# Minibinder variants against a Flavobacteriales 5'(3')-deoxyribonucleotidase

Target, the 5'(3')-deoxyribonucleotidase: MNRRETLKPILAVDMDEVLADSITLLVEQYNKAYSTHLSKQDLFGKTIYDCLPFSHISFIKEQQNRVNFYQEVAVIEGAQEGIAILSEKYDIYVVSAALEFPLSLASRCTFIAKNFPELTWKKLIFCANKPIIKADIILDDMTENLVGFGANGFLFTAYHNAKIDYPNRLNSWEEVVERLG

Starting binder, 75 residues: SIKEQMEKLLEQLIESLKANPNGSPEEKQKIVEKLDEQFVKAKKAYLDKYGYIDDGVAKIIEAFKDIVLKVEDSN

A model of the two together, with the target as the first chain:
Amino acid sequence: MNRRETLKPILAVDMDEVLADSITLLVEQYNKAYSTHLSKQDLFGKTIYDCLPFSHISFIKEQQNRVNFYQEVAVIEGAQEGIAILSEKYDIYVVSAALEFPLSLASRCTFIAKNFPELTWKKLIFCANKPIIKADIILDDMTENLVGFGANGFLFTAYHNAKIDYPNRLNSWEEVVERLG
Amino acid sequence: SIKEQMEKLLEQLIESLKANPNGSPEEKQKIVEKLDEQFVKAKKAYLDKYGYIDDGVAKIIEAFKDIVLKVEDSN
Repeated sequence: MNRRETLKPILAVDMDEVLADSITLLVEQYNKAYSTHLSKQDLFGKTIYDCLPFSHISFIKEQQNRVNFYQEVAVIEGAQEGIAILSEKYDIYVVSAALEFPLSLASRCTFIAKNFPELTWKKLIFCANKPIIKADIILDDMTENLVGFGANGFLFTAYHNAKIDYPNRLNSWEEVVERLG
Repeated sequence: SIKEQMEKLLEQLIESLKANPNGSPEEKQKIVEKLDEQFVKAKKAYLDKYGYIDDGVAKIIEAFKDIVLKVEDSN
């Protein structure tokens, strides 16, 4: 039964930096490999790619494309409780622009299934151009993915977007539940 | 200015590689890594000050990146 519950609005939720704390693992892997001390504070308003010499970026992309990368990724604080609460009101889909790193797709699926029992495989969408997806509300850490949603596009705070002035910013899963719950 | 600093680093990268045409892959990679580390510091300072990358600075960044990746691919 593909059928969405006709009375529930559709909520599209990003994976990385909204459900999955992939940046913490990437920083740890980089510091170990290069004997460096990159901190999350260094990432304030910048992507990890912005913080690294160009000759080191391929290392990061290789980690993101490891078959088992998501086995070591932690869940974003409050995300499990938030999804459980919101799934009573919304038909929730995870939308992830993951196809740049195709070898990690299976561990992404395993990560969601293990940590979010409300989100079956039927709720996973791998799509880079998120604005083409028909959802009523979107929660994402990238402003380009919020285009077209107007007041229903919510920016989830991540280090890289911390300096962006966005009217519908939510800083934590506690705020997400308060606003959308 | 930070943009001028980035421009000078790009010029230094180009000139250092031209001055060492018979250098081993390892020697060329050492030149690249040293200047790459300085360039990323300038890029981060630019982002910290302005919060975005304008078109002129973006062209400098892409030119620097293209050279680094070409040397890396040559191994």

The site was a mostly helical patch of the target, running from Tyr49 to His56, with the loop residues Lys46 and Lys163 nearby. Target Phe54 was surrounded by binder Phe39 from helix 2 and Ile61, Phe64, Lys65 and Val68 from helix 3. Binder Asp36 hydrogen-bonded to the backbone of target Phe54 and Ser55, and to the serine itself. Further along helix 2, Val40, Lys43, Lys44, Leu47 and Asp48 faced target Lys46 and the stretch from Asp50 to Pro53.

All structures and effects reported here were computed, not measured. Each variant was made from the best design so far, the incumbent, and compared with it.

## 1. F64I + V68T

F64I + V68T ranked far lower than the starting design. Binder Phe64 and Val68 had both rested against target Phe54, with the valine also reaching Ser55. The variant could not be placed reliably on the target. Removing a ring and adding a hydroxyl may have made the pocket less suited to a phenylalanine.

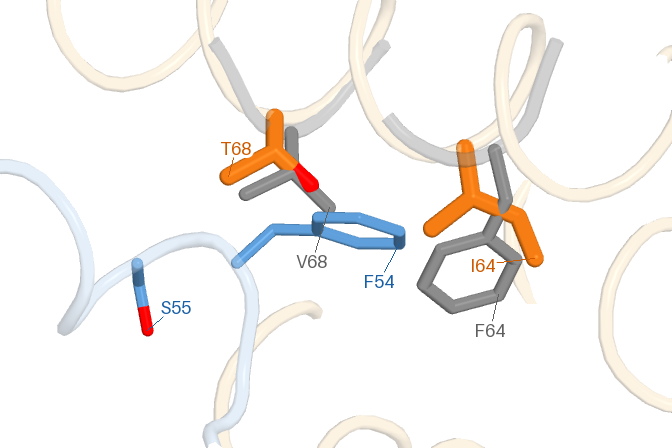
F64I and V68T by target Phe54 and Ser55, overlaid on the earlier pose, with old side chains gray, new ones orange and target residues blue. The close-ups each come from a single predicted structure, whose polar contacts are dashed; the description keeps to bonds found in a majority of the models.

## 2. L47Y + K65Y

With L47Y + K65Y, the modelled interaction became much weaker. Binder Leu47 had lain against target Lys46 and Asp50, and binder Lys65 against target Phe54, presumably through its hydrocarbon stem. No dependable pose emerged. Either rigid tyrosine ring might have crowded its neighbours.

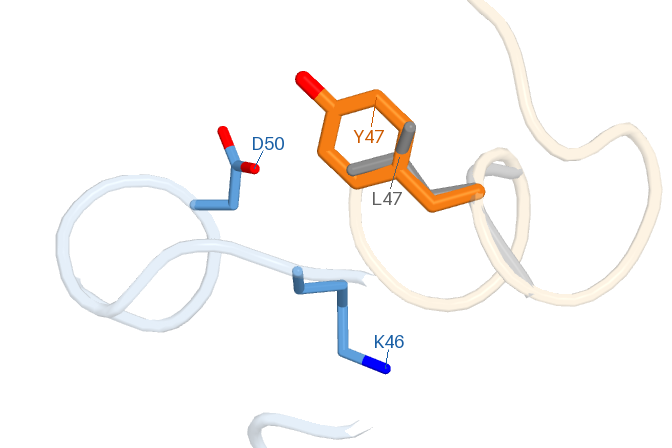
L47Y near target Lys46 and Asp50, overlaid on the earlier pose.

## 3. D36Y + L47Y + K65L

D36Y + L47Y + K65L was a far poorer predicted binder, and its placement was uncertain. Tyrosine could hardly reproduce the short-range hydrogen bonds from binder Asp36 to target Phe54 and Ser55. That was a plausible cause, although the other two replacements also altered contact residues.

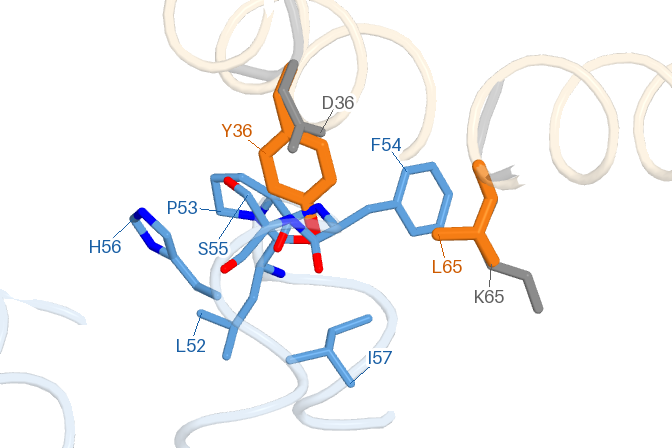
D36Y and K65L along target Leu52 to Ile57, overlaid on the earlier pose.

## 4. Q29D + F39Y + E72L

Q29D + F39Y + E72L underperformed in silico. Binder Tyr39 still met target Phe54, and binder Leu72 met target Ser55 as the glutamate had. Asp29 gave up the glutamine's marginal contact with that serine. Binder Val68, though unchanged, lost touch with both target residues, suggesting that the pocket had loosened.

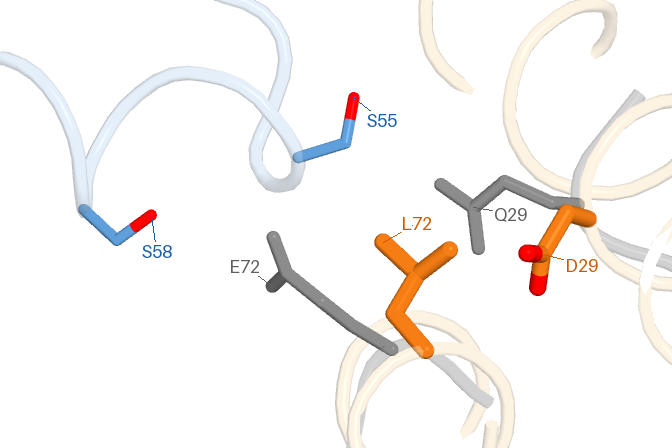
E72L and Q29D with target Ser55 and Ser58.

## 5. F39V + V40L

F39V + V40L was expected to reduce affinity sharply. Binder Phe39 had flanked target Phe54, while binder Val40 had fitted against target Cys51, Leu52 and Pro53. The prediction no longer settled on a binding mode. Both replacements were hydrophobic, so shape was the likelier problem: one shrank and the other grew.

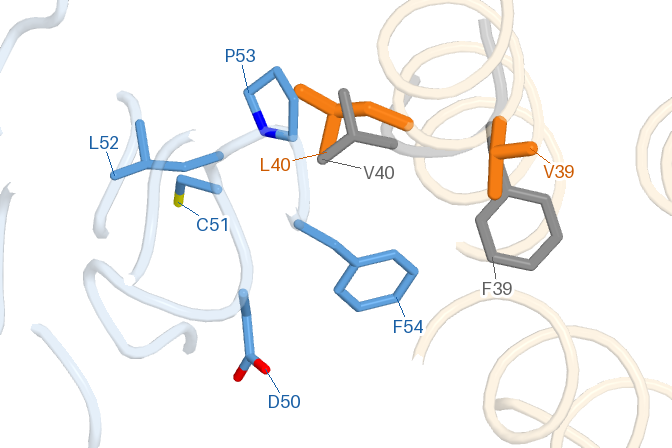
V40L and F39V beside target Asp50 to Phe54.

## 6. V40N + K44M + L47W

The variant V40N + K44M + L47W ranked well below the incumbent and gave no trustworthy pose. All three original side chains had made contacts among target Lys46 and Asp50 to Pro53. A polar amide in the valine's nonpolar seat could have been costly, as could the bulk of tryptophan.

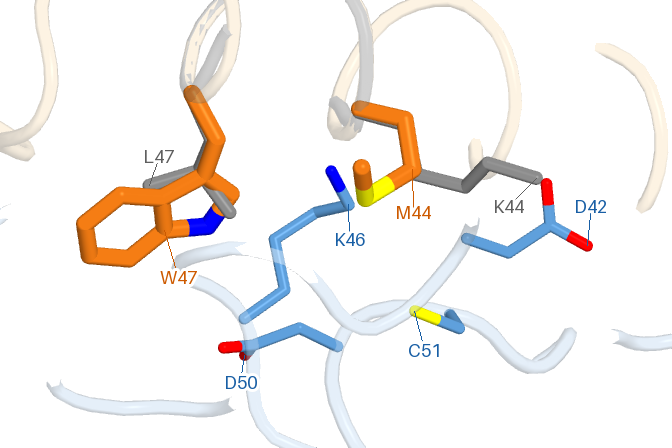
L47W and K44M near target Lys46, Asp50 and Cys51, overlaid on the earlier pose.

## 7. F39I + L47N + L69Y

Predicted binding fell steeply with F39I + L47N + L69Y, leaving the pose unresolved. The binder lost the Phe39 ring beside target Phe54 and the nonpolar Leu47 beside target Lys46 and Asp50. Binder Leu69 had only grazed the target phenylalanine, so the first two replacements seemed the stronger suspects.

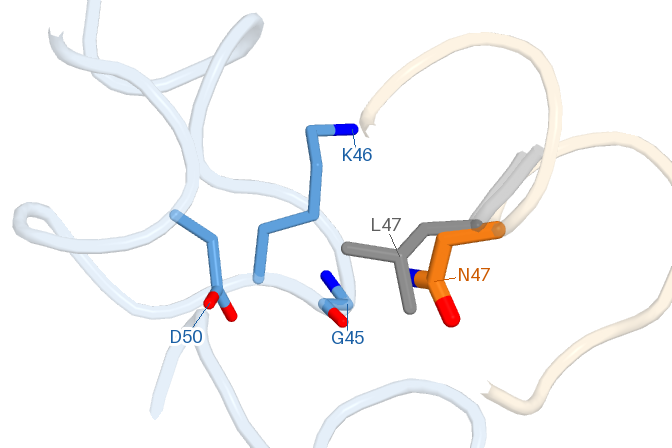
L47N near target Gly45, Lys46 and Asp50, overlaid on the earlier pose.

## 8. K43R + G56S + N75Q

K43R + G56S + N75Q outperformed the starting design in silico. Binder Lys43 had formed a salt bridge with target Asp50. Arginine instead hydrogen-bonded to the backbone of target Asp50 and Leu52 and leaned against Phe54. Its flat guanidinium group can donate to several carbonyls while lying beside a ring.

Binder loop positions 56 and 75 had no consistent target contact before or after. Arginine was therefore the likeliest source of the gain, though it was not tested alone. This variant became the incumbent, carrying all three replacements forward.

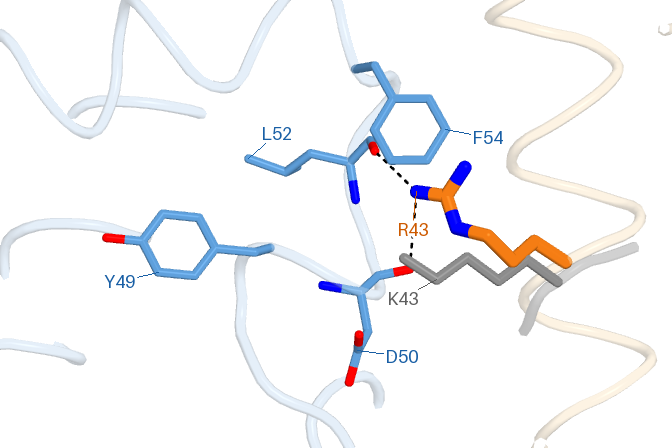
K43R with target Tyr49, Asp50, Leu52 and Phe54.

## 9. D36N + V68M

D36N + V68M made the modelled interaction far weaker, and no reliable complex was obtained. Asparagine is close to aspartate in size but lacks its charge and swaps an acceptor for a donor, which may have upset the hydrogen bonds to target Phe54 and Ser55. The longer methionine might also have crowded those residues.

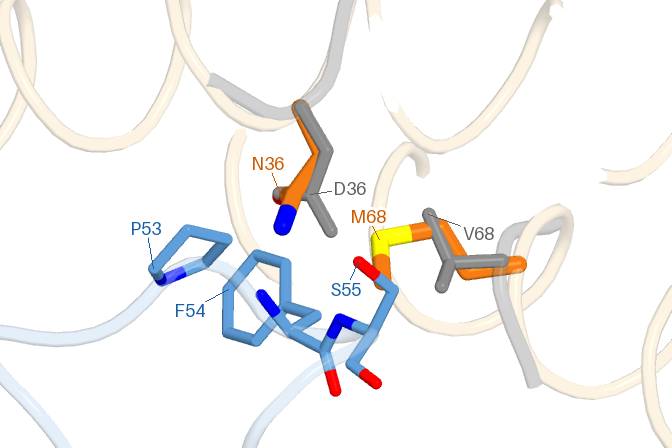
D36N and V68M by target Pro53, Phe54 and Ser55, overlaid on the earlier pose.

## 10. E37K + L47K + E72N

E37K + L47K + E72N ranked lower than the incumbent. Binder Lys47 formed a salt bridge with target Asp50, replacing the leucine's packing on target Lys46 and Asp50. Binder Glu33 gained a hydrogen bond to target His56, while positions 37 and 72 stayed peripheral. The new polar contacts, probably exposed to water, may have been worth less than the lost packing.

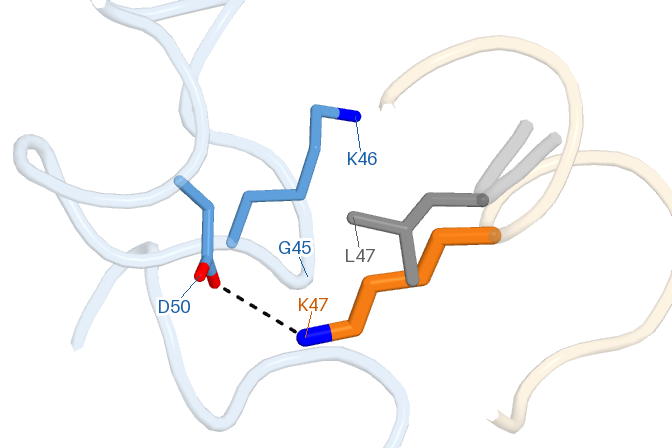
L47K with target Gly45, Lys46 and Asp50.

## 11. R43E + L47I + K65I

The combination R43E + L47I + K65I was a much poorer predicted binder, with no well-defined pose. Glutamate could not donate the hydrogen bonds that binder Arg43 had made to the target backbone, and it would bring negative charge near target Asp50. The two β-branched isoleucines may also have disturbed packing.

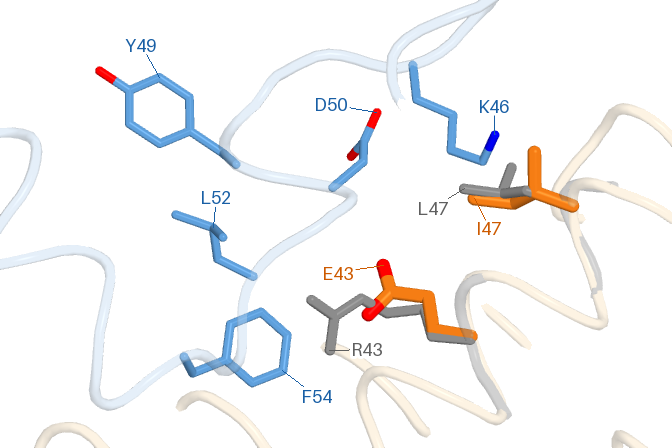
R43E and L47I near target Lys46, Asp50, Leu52 and Phe54, overlaid on the earlier pose.

## 12. Q29M + E33Q + K44A

Q29M + E33Q + K44A left the ranking essentially unchanged, and the incumbent was kept. Binder positions 29 and 33 merely brushed target Ser55 in both designs. Binder Ala44 touched target Lys46, whereas the incumbent's lysine had touched Cys51. The charge at position 44 thus appeared dispensable.

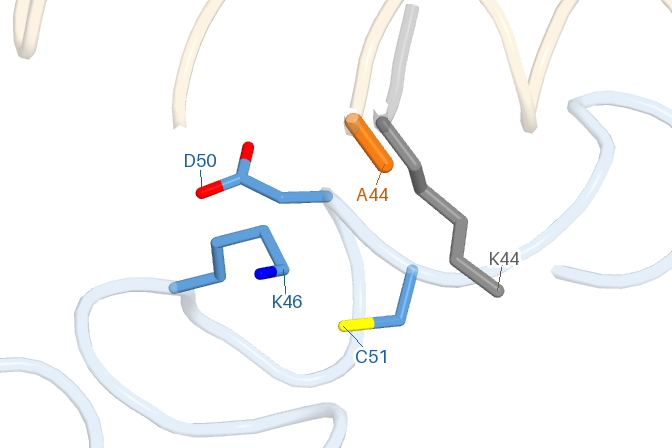
K44A with target Lys46, Asp50 and Cys51.

## 13. V32Y + K65F + E72T

V32Y + K65F + E72T underperformed badly in silico and yielded no credible pose. Binder Val32 and Glu72 had been at the fringe of the interface, whereas Lys65 had lain against target Phe54. Like tyrosine, leucine and isoleucine before it, phenylalanine may have fitted less well than the slender lysine, although each came with other replacements.

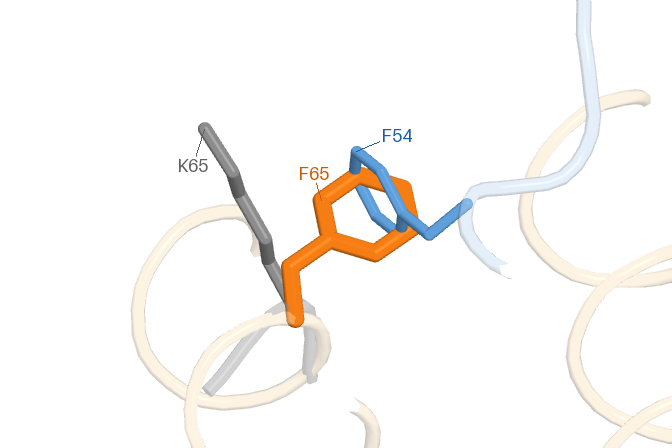
K65F beside target Phe54, overlaid on the earlier pose.

## 14. R43K + L47E

R43K + L47E was expected to reduce affinity. Binder Lys43 kept the hydrogen bond to the target Asp50 backbone but lost the arginine's contacts with Leu52 and Phe54. Binder Glu47 formed a salt bridge with target Lys46, but binder Asp48 lost its own, so one ion pair apparently displaced another. Binder Val40 and Lys44 also lost contact with target Cys51.

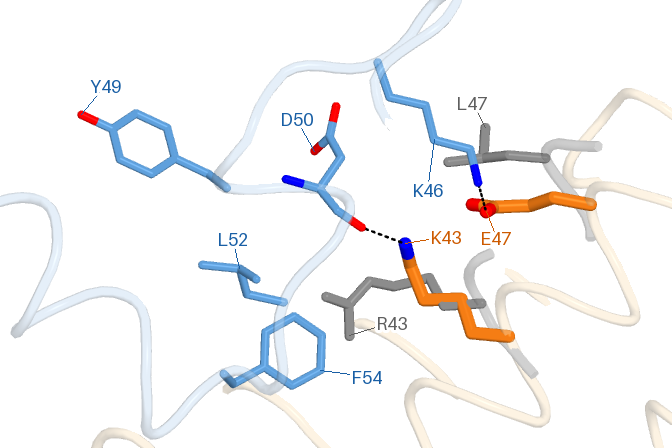
R43K and L47E with target Lys46, Asp50, Leu52 and Phe54.

## 15. K44I + I61V

K44I + I61V ranked higher than the incumbent and replaced it. Binder Ile44 packed against both target Lys46 and Cys51, where the lysine had reached only Cys51. It offered a nonpolar surface and removed a positive charge near the target lysine, either of which may have helped. The smaller binder Val61 kept the contact with target Phe54, and the two effects were not separated.

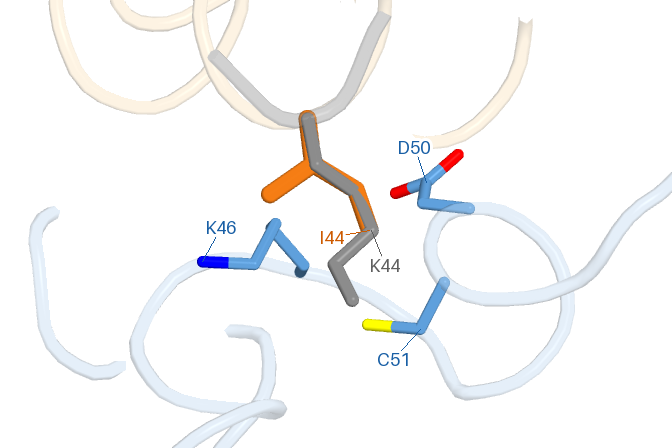
K44I with target Lys46, Asp50 and Cys51.

## The best design and what the target favored

The best design was K43R + K44I + G56S + I61V + N75Q. It ranked above the start, and its interface was predicted with confidence.

Final sequence: SIKEQMEKLLEQLIESLKANPNGSPEEKQKIVEKLDEQFVKARIAYLDKYGYIDDSVAKIVEAFKDIVLKVEDSQ

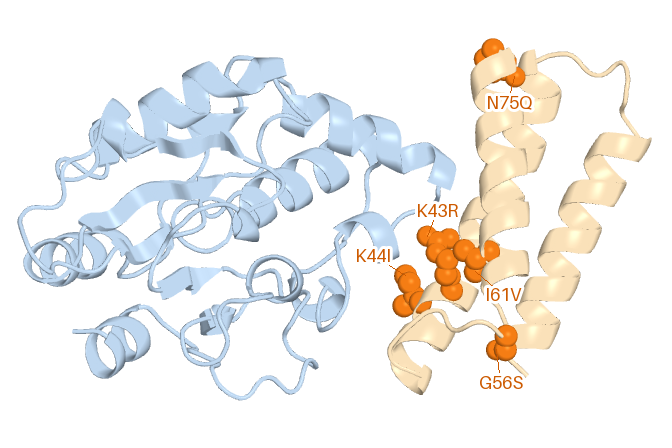
The final complex, with the target pale blue, the binder pale orange and side chains differing from the start as orange spheres.

The predictions favored a close-fitting pocket around target Phe54, built from aromatic Phe39 and Phe64, compact Val61 and Val68, and flexible Lys65 on the binder. They also favored polar anchors on the target backbone: binder Asp36 at Phe54 and Ser55, and binder Arg43 at Leu52.

Beside these, the predictions preferred aliphatic binder residues: Val40 against target Cys51 to Pro53, Ile44 against Lys46 and Cys51, and Leu47 against Lys46 and Asp50. Binder Asp48 supplied the salt bridge to target Lys46.

Every variant that replaced binder Asp36, Phe39, Val40, Leu47, Phe64, Lys65 or Val68 ranked lower, though none of these replacements was tested alone. On that evidence, the changes to avoid were resizing the pocket residues other than position 61, giving up the backbone hydrogen bonds, and trading Leu47 for a ring or a salt bridge.